Student: How does this nanobody sit on its target, valyl-tRNA synthetase from Pseudomonas?

Target sequence: MRKTWIALIPLVVAGIAHSAQAKELASNDQYMCSWGAGTAARAQELKLSGVSLYAARQKIQVYKFAKSWMRMMALGITEQTYDSPSRLKPTAVRQSFYEDCVRYKLARK

Starting nanobody: QLQLVESGGGLVQAGGSMRLSCAASRNIGDYSVGWHRQAPGKQRELVAKIFYKLTLYADSVKGRFTISRDNTKNTVYLQMNSLKVEDTAVYYCAAEEEDSSEVYWGQGTQVTVSS

A model of the two together, with the target as the first chain:
């Protein structure tokens, strides 16, 4: 079963205003954070469905990513997700990852 | 341009420990930094990588090796414990910026594990 990595599913809440004081992320950082969040949500979905870490890693190993860092990042996110005892819904994991990623990227600017 | 210099390699007995260092010529906080190794007659393989808030290890070293980063010293470390003869290789530090396809490599450091 092939999975297409979809970079972004835009949230309907695009109308929520950012703080005028907050730095804006560069487009590449926004893409990485959204992509990573989607990856974390997918990994959580697999975990909650009872898919083993081994099986999840096998799927990632055979998928042809556009760049090698994407596969390594997908493996890292998946292992982190499975190591967590959290049973949160995938949508909550997506949001948490995205917010943490944005905070991390902005703090480094 | 980013320069990477590995150090800490050498000869060690099986079961021993060794720490490799990769010193960067400037701040590497925005880089994905990894250790790769190449044994004679084999392809270069990823050993460990650190980026963002994540680490990743090859299955063959998981539990024995630890990658870490000190951004104040622009240095990445590979702590290698419980070394085996099959860990013998030239170890290379590599760094790539998250939004770039350019990869910077060090010149490598030899690790030799004797039985």
């Amino acid at each position: 079963m092939r999975k297409t990595w979809i970079a972004l599913i835009p949230l309907v809440v695009a109308g929520i205003a950012h703080s005028a004081q907050a730095k804006e992320l560069a487009s590449n950082d926004q893409y990485m954070c959204s992509w990573g969040a989607g990856t974390a949500a997918r990994a959580q979905e697999l975990k909650l469905s009872g898919v083993s870490l081994y099986a999840a890693r096998q799927k990632i190993q055979v998928y042809k990513f556009a760049k090698s860092w994407m596969r390594m990042m997908a493996l890292g996110i998946t292992e982190q997700t499975y190591d967590s005892p959290s049973r949160l819904k995938p949508t909550a994991v997506r949001q948490s990852f995205y917010e943490d990623c944005v905070r991390y990227k902005l703090a480094r600017k | 341009q980013l320069q990477l210099v590995e150090s800490g390699g050498g000869l060690v007995q099986a079961g021993g420990s060794m720490r490799l260092s990769c010193a960067a010529s400037r701040n590497i906080g925005d880089y994905s930094v990894g250790w790769h190794r190449q044994a004679p007659g084999k392809q270069r393989e990823l050993v460990a990588k650190i980026f963002y808030k994540l680490t990743l290890y090859a299955d063959s070293v998981k539990g024995r090796f630890t990658i870490s980063r000190d951004n104040t010293k622009n240095t990445v470390y590979l702590q290698m414990n419980s070394l085996k003869v099959e860990d013998t290789a030239v170890y290379y530090c590599a760094a790539e910026e998250e939004d770039s396809s350019e990869v910077y490599w060090g010149q490598g450091t030899q690790v030799t594990v004797s039985s």

Tutor: It lies against a mostly helical surface, led by CDR2. Its F51, L54 and L56 cover a largely nonpolar patch around the target's M72, M73, L75, G76 and I77, while its Y52 meets the target's F97, C101 and Y104. At the rim, its D30, D59, K62 and E98 form salt bridges with the target's R108, R57, E79 and K105, respectively. Numbering is sequential along each chain, not an antibody scheme. All structures and binding outcomes here are computed, not measured.

Student: With that as the reference, what do K53→H and L54→F in CDR2 do?

Tutor: The variant ranks far lower. In the reference, K53 rests on the target's Y104, and L54 on its G76, I77 and Q80. The variant has no reliable placement, so crowding by the phenyl ring is only a guess.

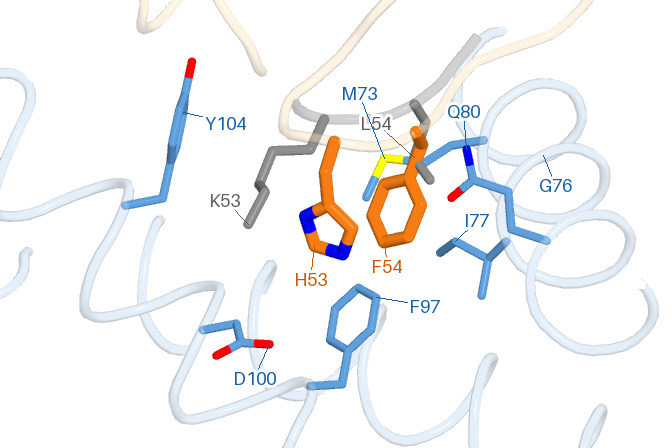
L54→F and K53→H, old side chains gray and new ones orange, with target residues including G76, I77 and Y104 in blue. Throughout, dashed lines are the polar contacts of just the one model drawn; the description keeps to bonds found in a majority of the models.

Student: What about D30→Q in CDR1 with L54→M?

Tutor: This also ranks far lower. Glutamine lacks the charge that pairs D30 with the target's R108, and methionine is longer and more flexible than leucine. Either could matter, but there is no dependable structure to consult.

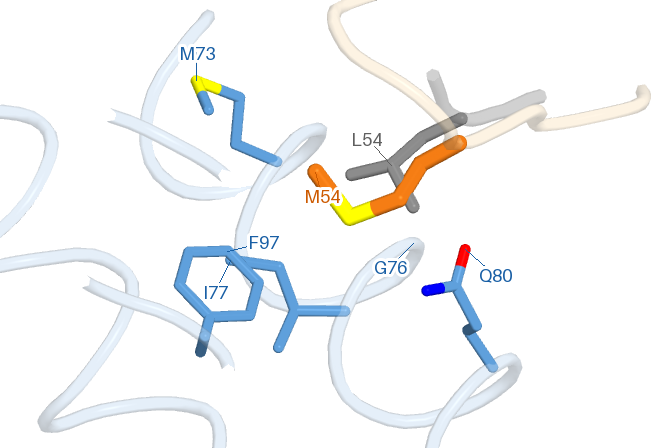
L54→M beside the target's G76, I77 and Q80.

Student: And Y52→I with L56→K, both in CDR2?

Tutor: They are computed to be strongly unfavorable. Y52's aromatic ring goes, and a charge replaces the leucine lying on the target's M72, L75 and G76. Burying lysine there would probably be costly, though the new contacts are unknown.

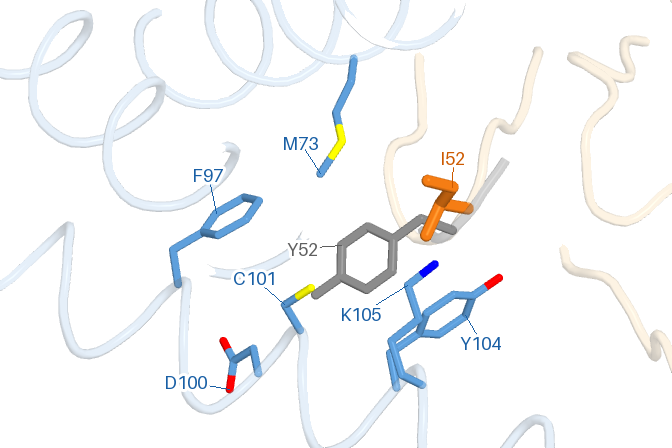
Y52→I near the target's F97, C101 and Y104.

Student: How do D30→I and F51→D fare?

Tutor: They rank far lower, with no trustworthy pose. The charge facing the target's R108 disappears, and a carboxylate replaces the ring against its M72 and M73. Methionines generally suit nonpolar partners, so both replacements are suspect.

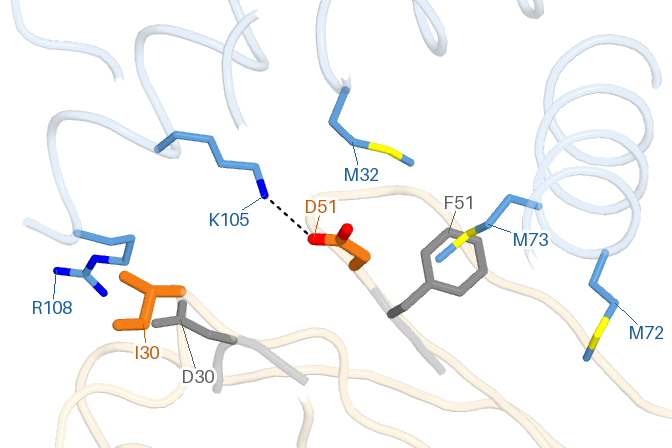
F51→D and D30→I with the target's M72, M73 and R108.

Student: What of L56→V with S101→V in CDR3?

Tutor: The pair is computed to be highly unfavorable, and its placement is uncertain. S101 only grazes the target's K67, whereas L56 sits on the nonpolar patch, so the shorter reach at 56 seems the likelier cause.

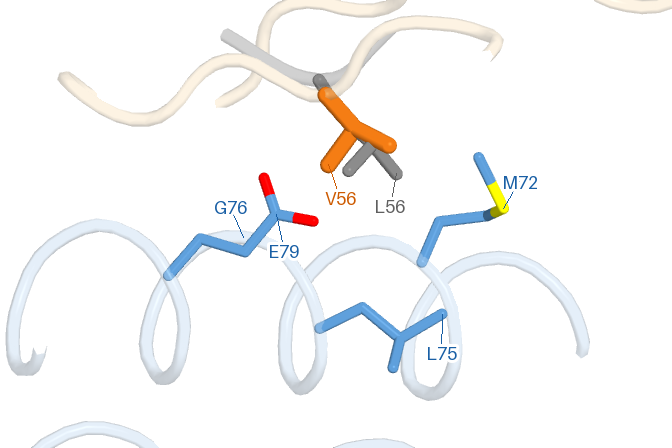
L56→V beside the target's M72, L75 and G76.

Student: And G29→N in CDR1 with L54→N?

Tutor: That variant ranks far below the reference. G29's backbone hydrogen-bonds to the target's R108, and adding a side chain might distort the loop. Asparagine at 54 also brings a polar amide toward the target's I77. Without a credible pose, both remain inferences.

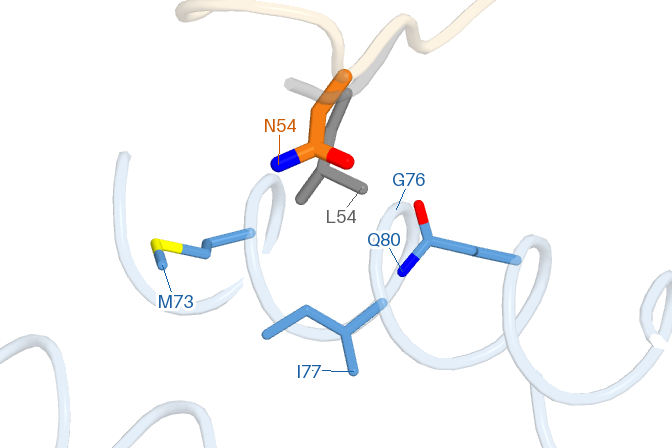
L54→N, laid onto the earlier design's pose, near the target's G76, I77 and Q80.

Student: What happens with Y52→V and L54→I?

Tutor: The ranking is essentially unchanged, so the reference stays. V52 still touches the target's Y104 but gives up F97, C101 and the tyrosine's hydrogen bonds. I54 keeps the target's G76 and I77 and trades Q80 for F97. The binder's G29 moves its hydrogen bond from the target's R108 to Y104, which also bonds to the binder's N71. Gains may offset losses, and tyrosine at 52 appears dispensable here.

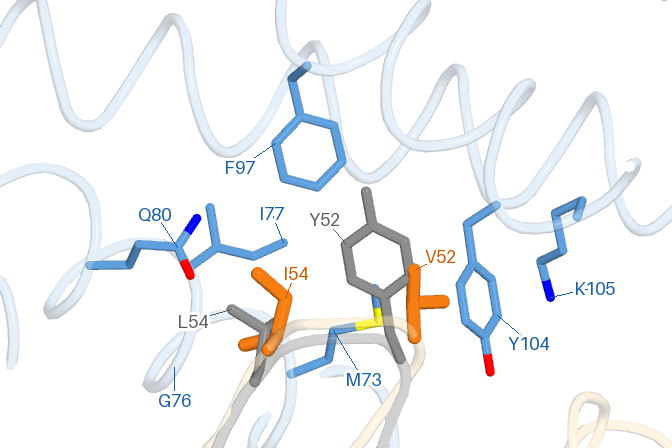
L54→I and Y52→V with the target's I77, F97 and Y104.

Student: How about L56→I with D99→G in CDR3?

Tutor: It ranks far lower and cannot be placed with confidence. D99 has only a marginal contact with the target's N28, but glycine could loosen the loop. Isoleucine is as nonpolar as leucine, so any problem at 56 is probably one of shape.

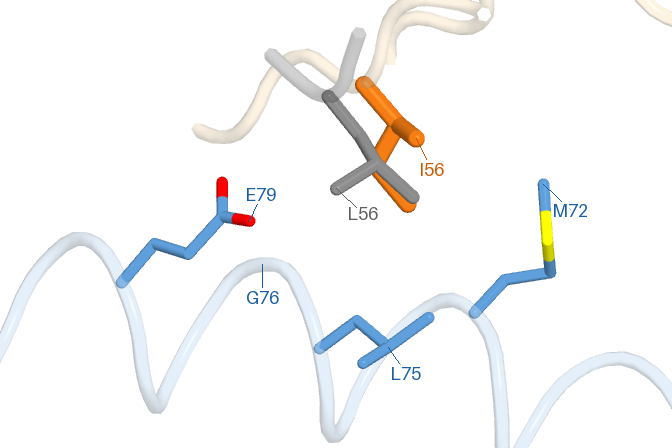
L56→I beside the target's M72, L75 and G76.

Student: And D30→K with Y52→R?

Tutor: These are computed to be strongly unfavorable. An acid paired with the target's R108 and a ring against its Y104 both become positive. Repulsion from the target's K105 and R108 is plausible, although no reliable structure shows it.

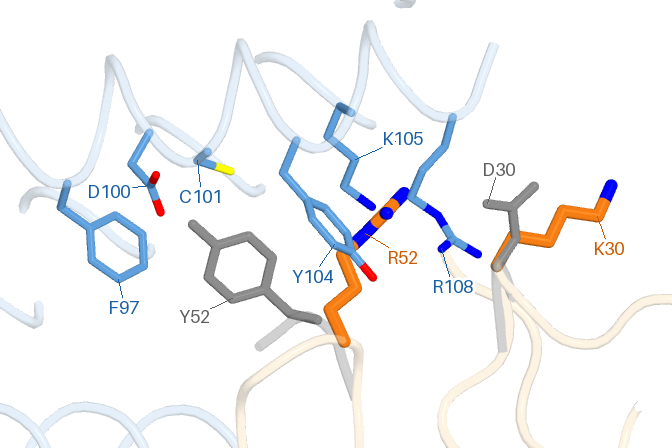
Y52→R and D30→K, laid onto the earlier design's pose, near the target's Y104, K105 and R108.

Student: What do L54→V and S101→E give?

Tutor: This variant ranks higher and becomes the reference, carrying both replacements forward. V54 keeps the target's G76 and I77, leaves Q80, and adds M73 and F97. Since glycine has no side chain, a compact valine may nestle closer to the helix there. The binder's Y52 gains the target's D100, and the backbone hydrogen bond to the target's Y104 passes from Y52 to G29, which releases R108. E101 loses serine's faint touch on the target's K67 and finds no lasting partner. The contacts point to valine, but the replacements are not separated.

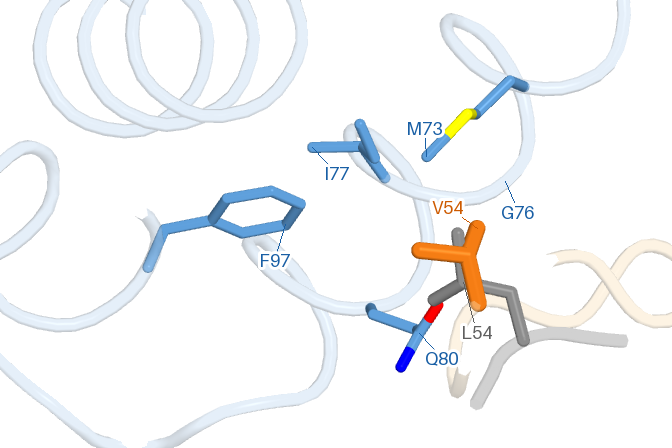
L54→V among the target's M73, G76, I77 and F97.

Student: From there, what about Y52→F and K53→F?

Tutor: They are computed to be favorable, and both join the reference. K53 touched just the target's Y104; F53 spreads over F97, D100, C101 and Y104, the surface Y52 previously covered. F52 loses the hydrogen bond to the target's C101 and lies against M73, Y104 and K105. The binder's N27 also bonds to the backbone of the target's R108, and its R69 reaches the target's Y104. Together, the rings probably bury more nonpolar surface.

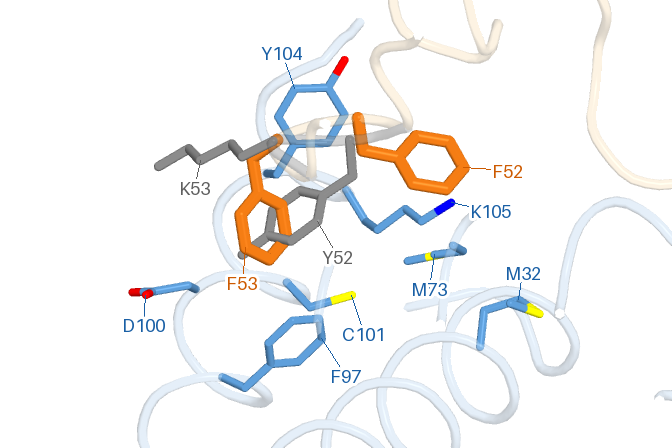
Y52→F and K53→F with the target's M73, F97, C101 and Y104.

Student: And F53→L with L56→V?

Tutor: The variant ranks far lower. Of the ring's target partners, L53 retains only D100, while V56 keeps M72 but loses L75 and G76. The binder's F51 also comes off the target's M72. The smaller side chains seem to leave both patches underfilled.

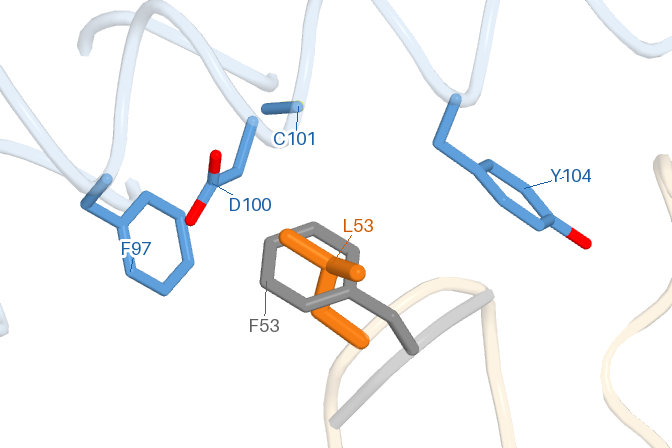
F53→L near the target's F97, D100, C101 and Y104.

Student: How does F51→M fare with E97→D in CDR3?

Tutor: It ranks about level, and neither replacement is kept. M51 meets the target's M72 and M73 just as phenylalanine does, suggesting that another sizeable nonpolar side chain can serve. Neither acid at the binder's position 97 holds a steady contact.

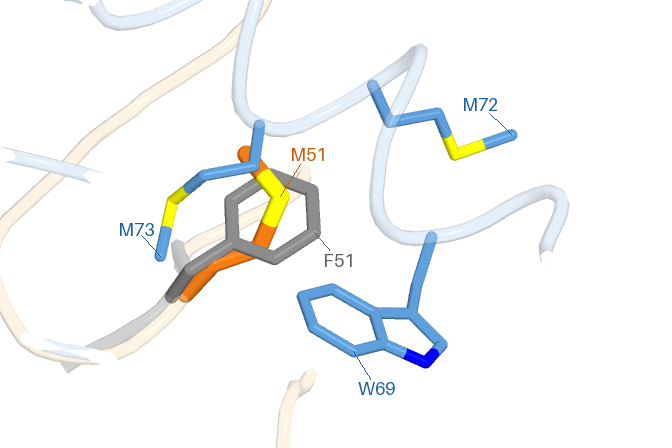
F51→M beside the target's W69, M72 and M73.

Student: What about K49→Y in CDR2 with L56→T?

Tutor: That is computed to be highly unfavorable. Y49 presses on the target's M72, which lysine only brushed, but T56 abandons M72, L75 and G76 for a hydrogen bond to E79. The binder's F51 shifts from the target's M72 toward M32 and W69. The new contacts apparently fail to repay the lost packing.

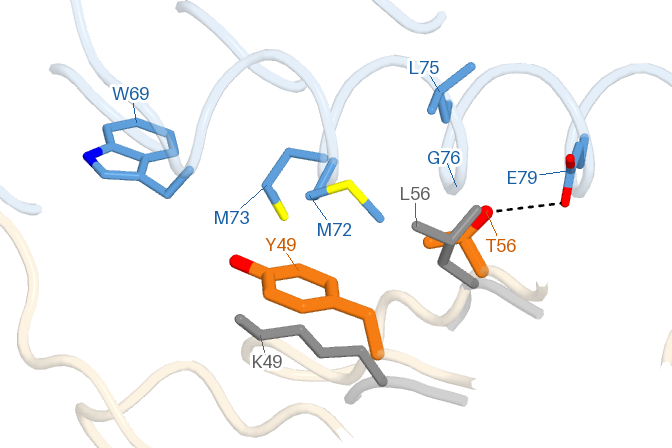
L56→T and K49→Y with the target's M72, L75, G76 and E79.

Student: And F53→L with V54→S?

Tutor: It ranks lower. L53 keeps the target's F97, D100 and C101 and adds a backbone hydrogen bond to Q80, but loses Y104. Small, polar S54 retains only the target's I77. Reduced nonpolar coverage probably explains the drop, which is milder than when F53→L accompanies L56→V.

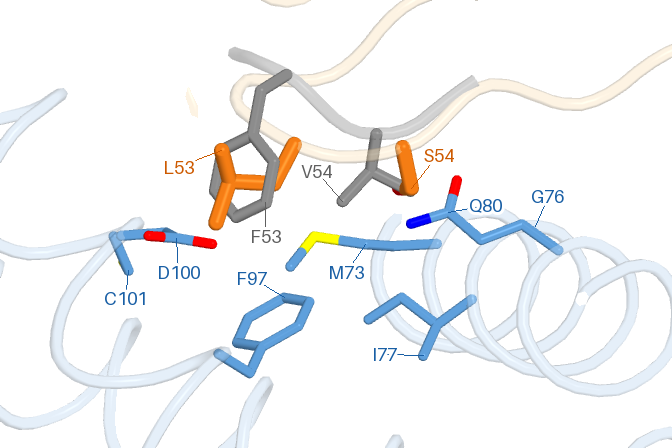
F53→L and V54→S near the target's I77, Q80 and F97.

Student: What do S32→I in CDR1 and E98→I in CDR3 do?

Tutor: The variant ranks higher and becomes the reference. S32 had no stable partner, whereas I32 reaches the target's W69. I98 keeps the target's M32 and adds W69, giving up the salt bridge to K105 but also escaping the like charge of D29. The binder's F51 gains the target's M32 and W69 too, while CDR1 loses some contacts with R108 and Y104. A nonpolar cluster around the tryptophan plausibly outweighs those losses, though neither isoleucine can be credited alone.

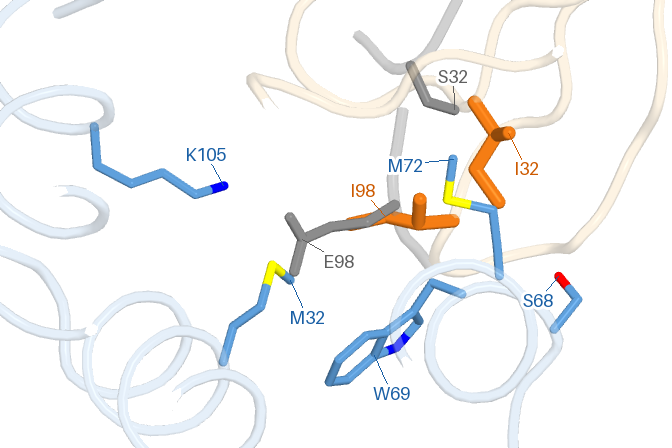
E98→I and S32→I with the target's M32, W69 and K105.

Student: Which design is best overall?

Tutor: That one, which ranks far higher than the start. It carries S32→I, Y52→F, K53→F, L54→V, E98→I and S101→E.

Final nanobody: QLQLVESGGGLVQAGGSMRLSCAASRNIGDYIVGWHRQAPGKQRELVAKIFFFVTLYADSVKGRFTISRDNTKNTVYLQMNSLKVEDTAVYYCAAEEIDSEEVYWGQGTQVTVSS

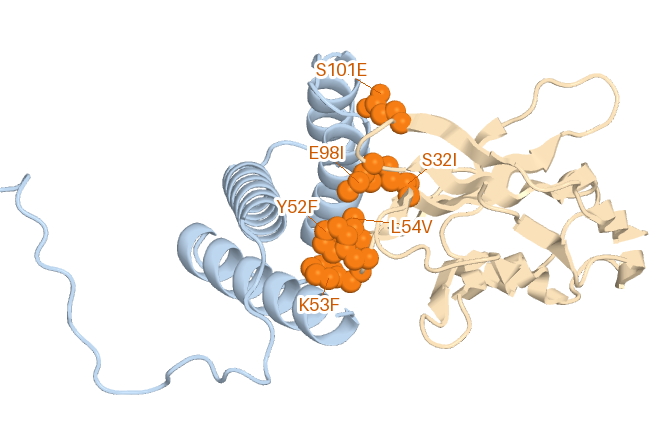
The whole final complex, target pale blue and binder pale orange, with side chains that differ from the start as orange spheres.

Student: So what does this target want from a binder?

Tutor: The predictions favor a broad nonpolar face centred on CDR2. That means phenylalanine or methionine at 51 against the target's M72 and M73, phenylalanines at 52 and 53 along its helix from F97 to K105, compact valine at 54 over its G76 and I77, and leucine at 56 by its L75. Isoleucines at 32 and 98 extend this face onto the target's W69.

The rim stays polar. The binder's D59 pairs with the target's R57, and its K62 with E79 and D83. In the final model, the binder's E96 and E101 also hydrogen-bond to the target's S68.

The predictions disfavor variants that put polar side chains at 51, 54 or 56, place phenylalanine or methionine at 54, or shrink F53. Every variant replacing L56 or D30 ranks far lower, so both are best left alone, although the final contacts do not explain a need for D30. Because the replacements all come in pairs, these preferences are inferences about predicted binding.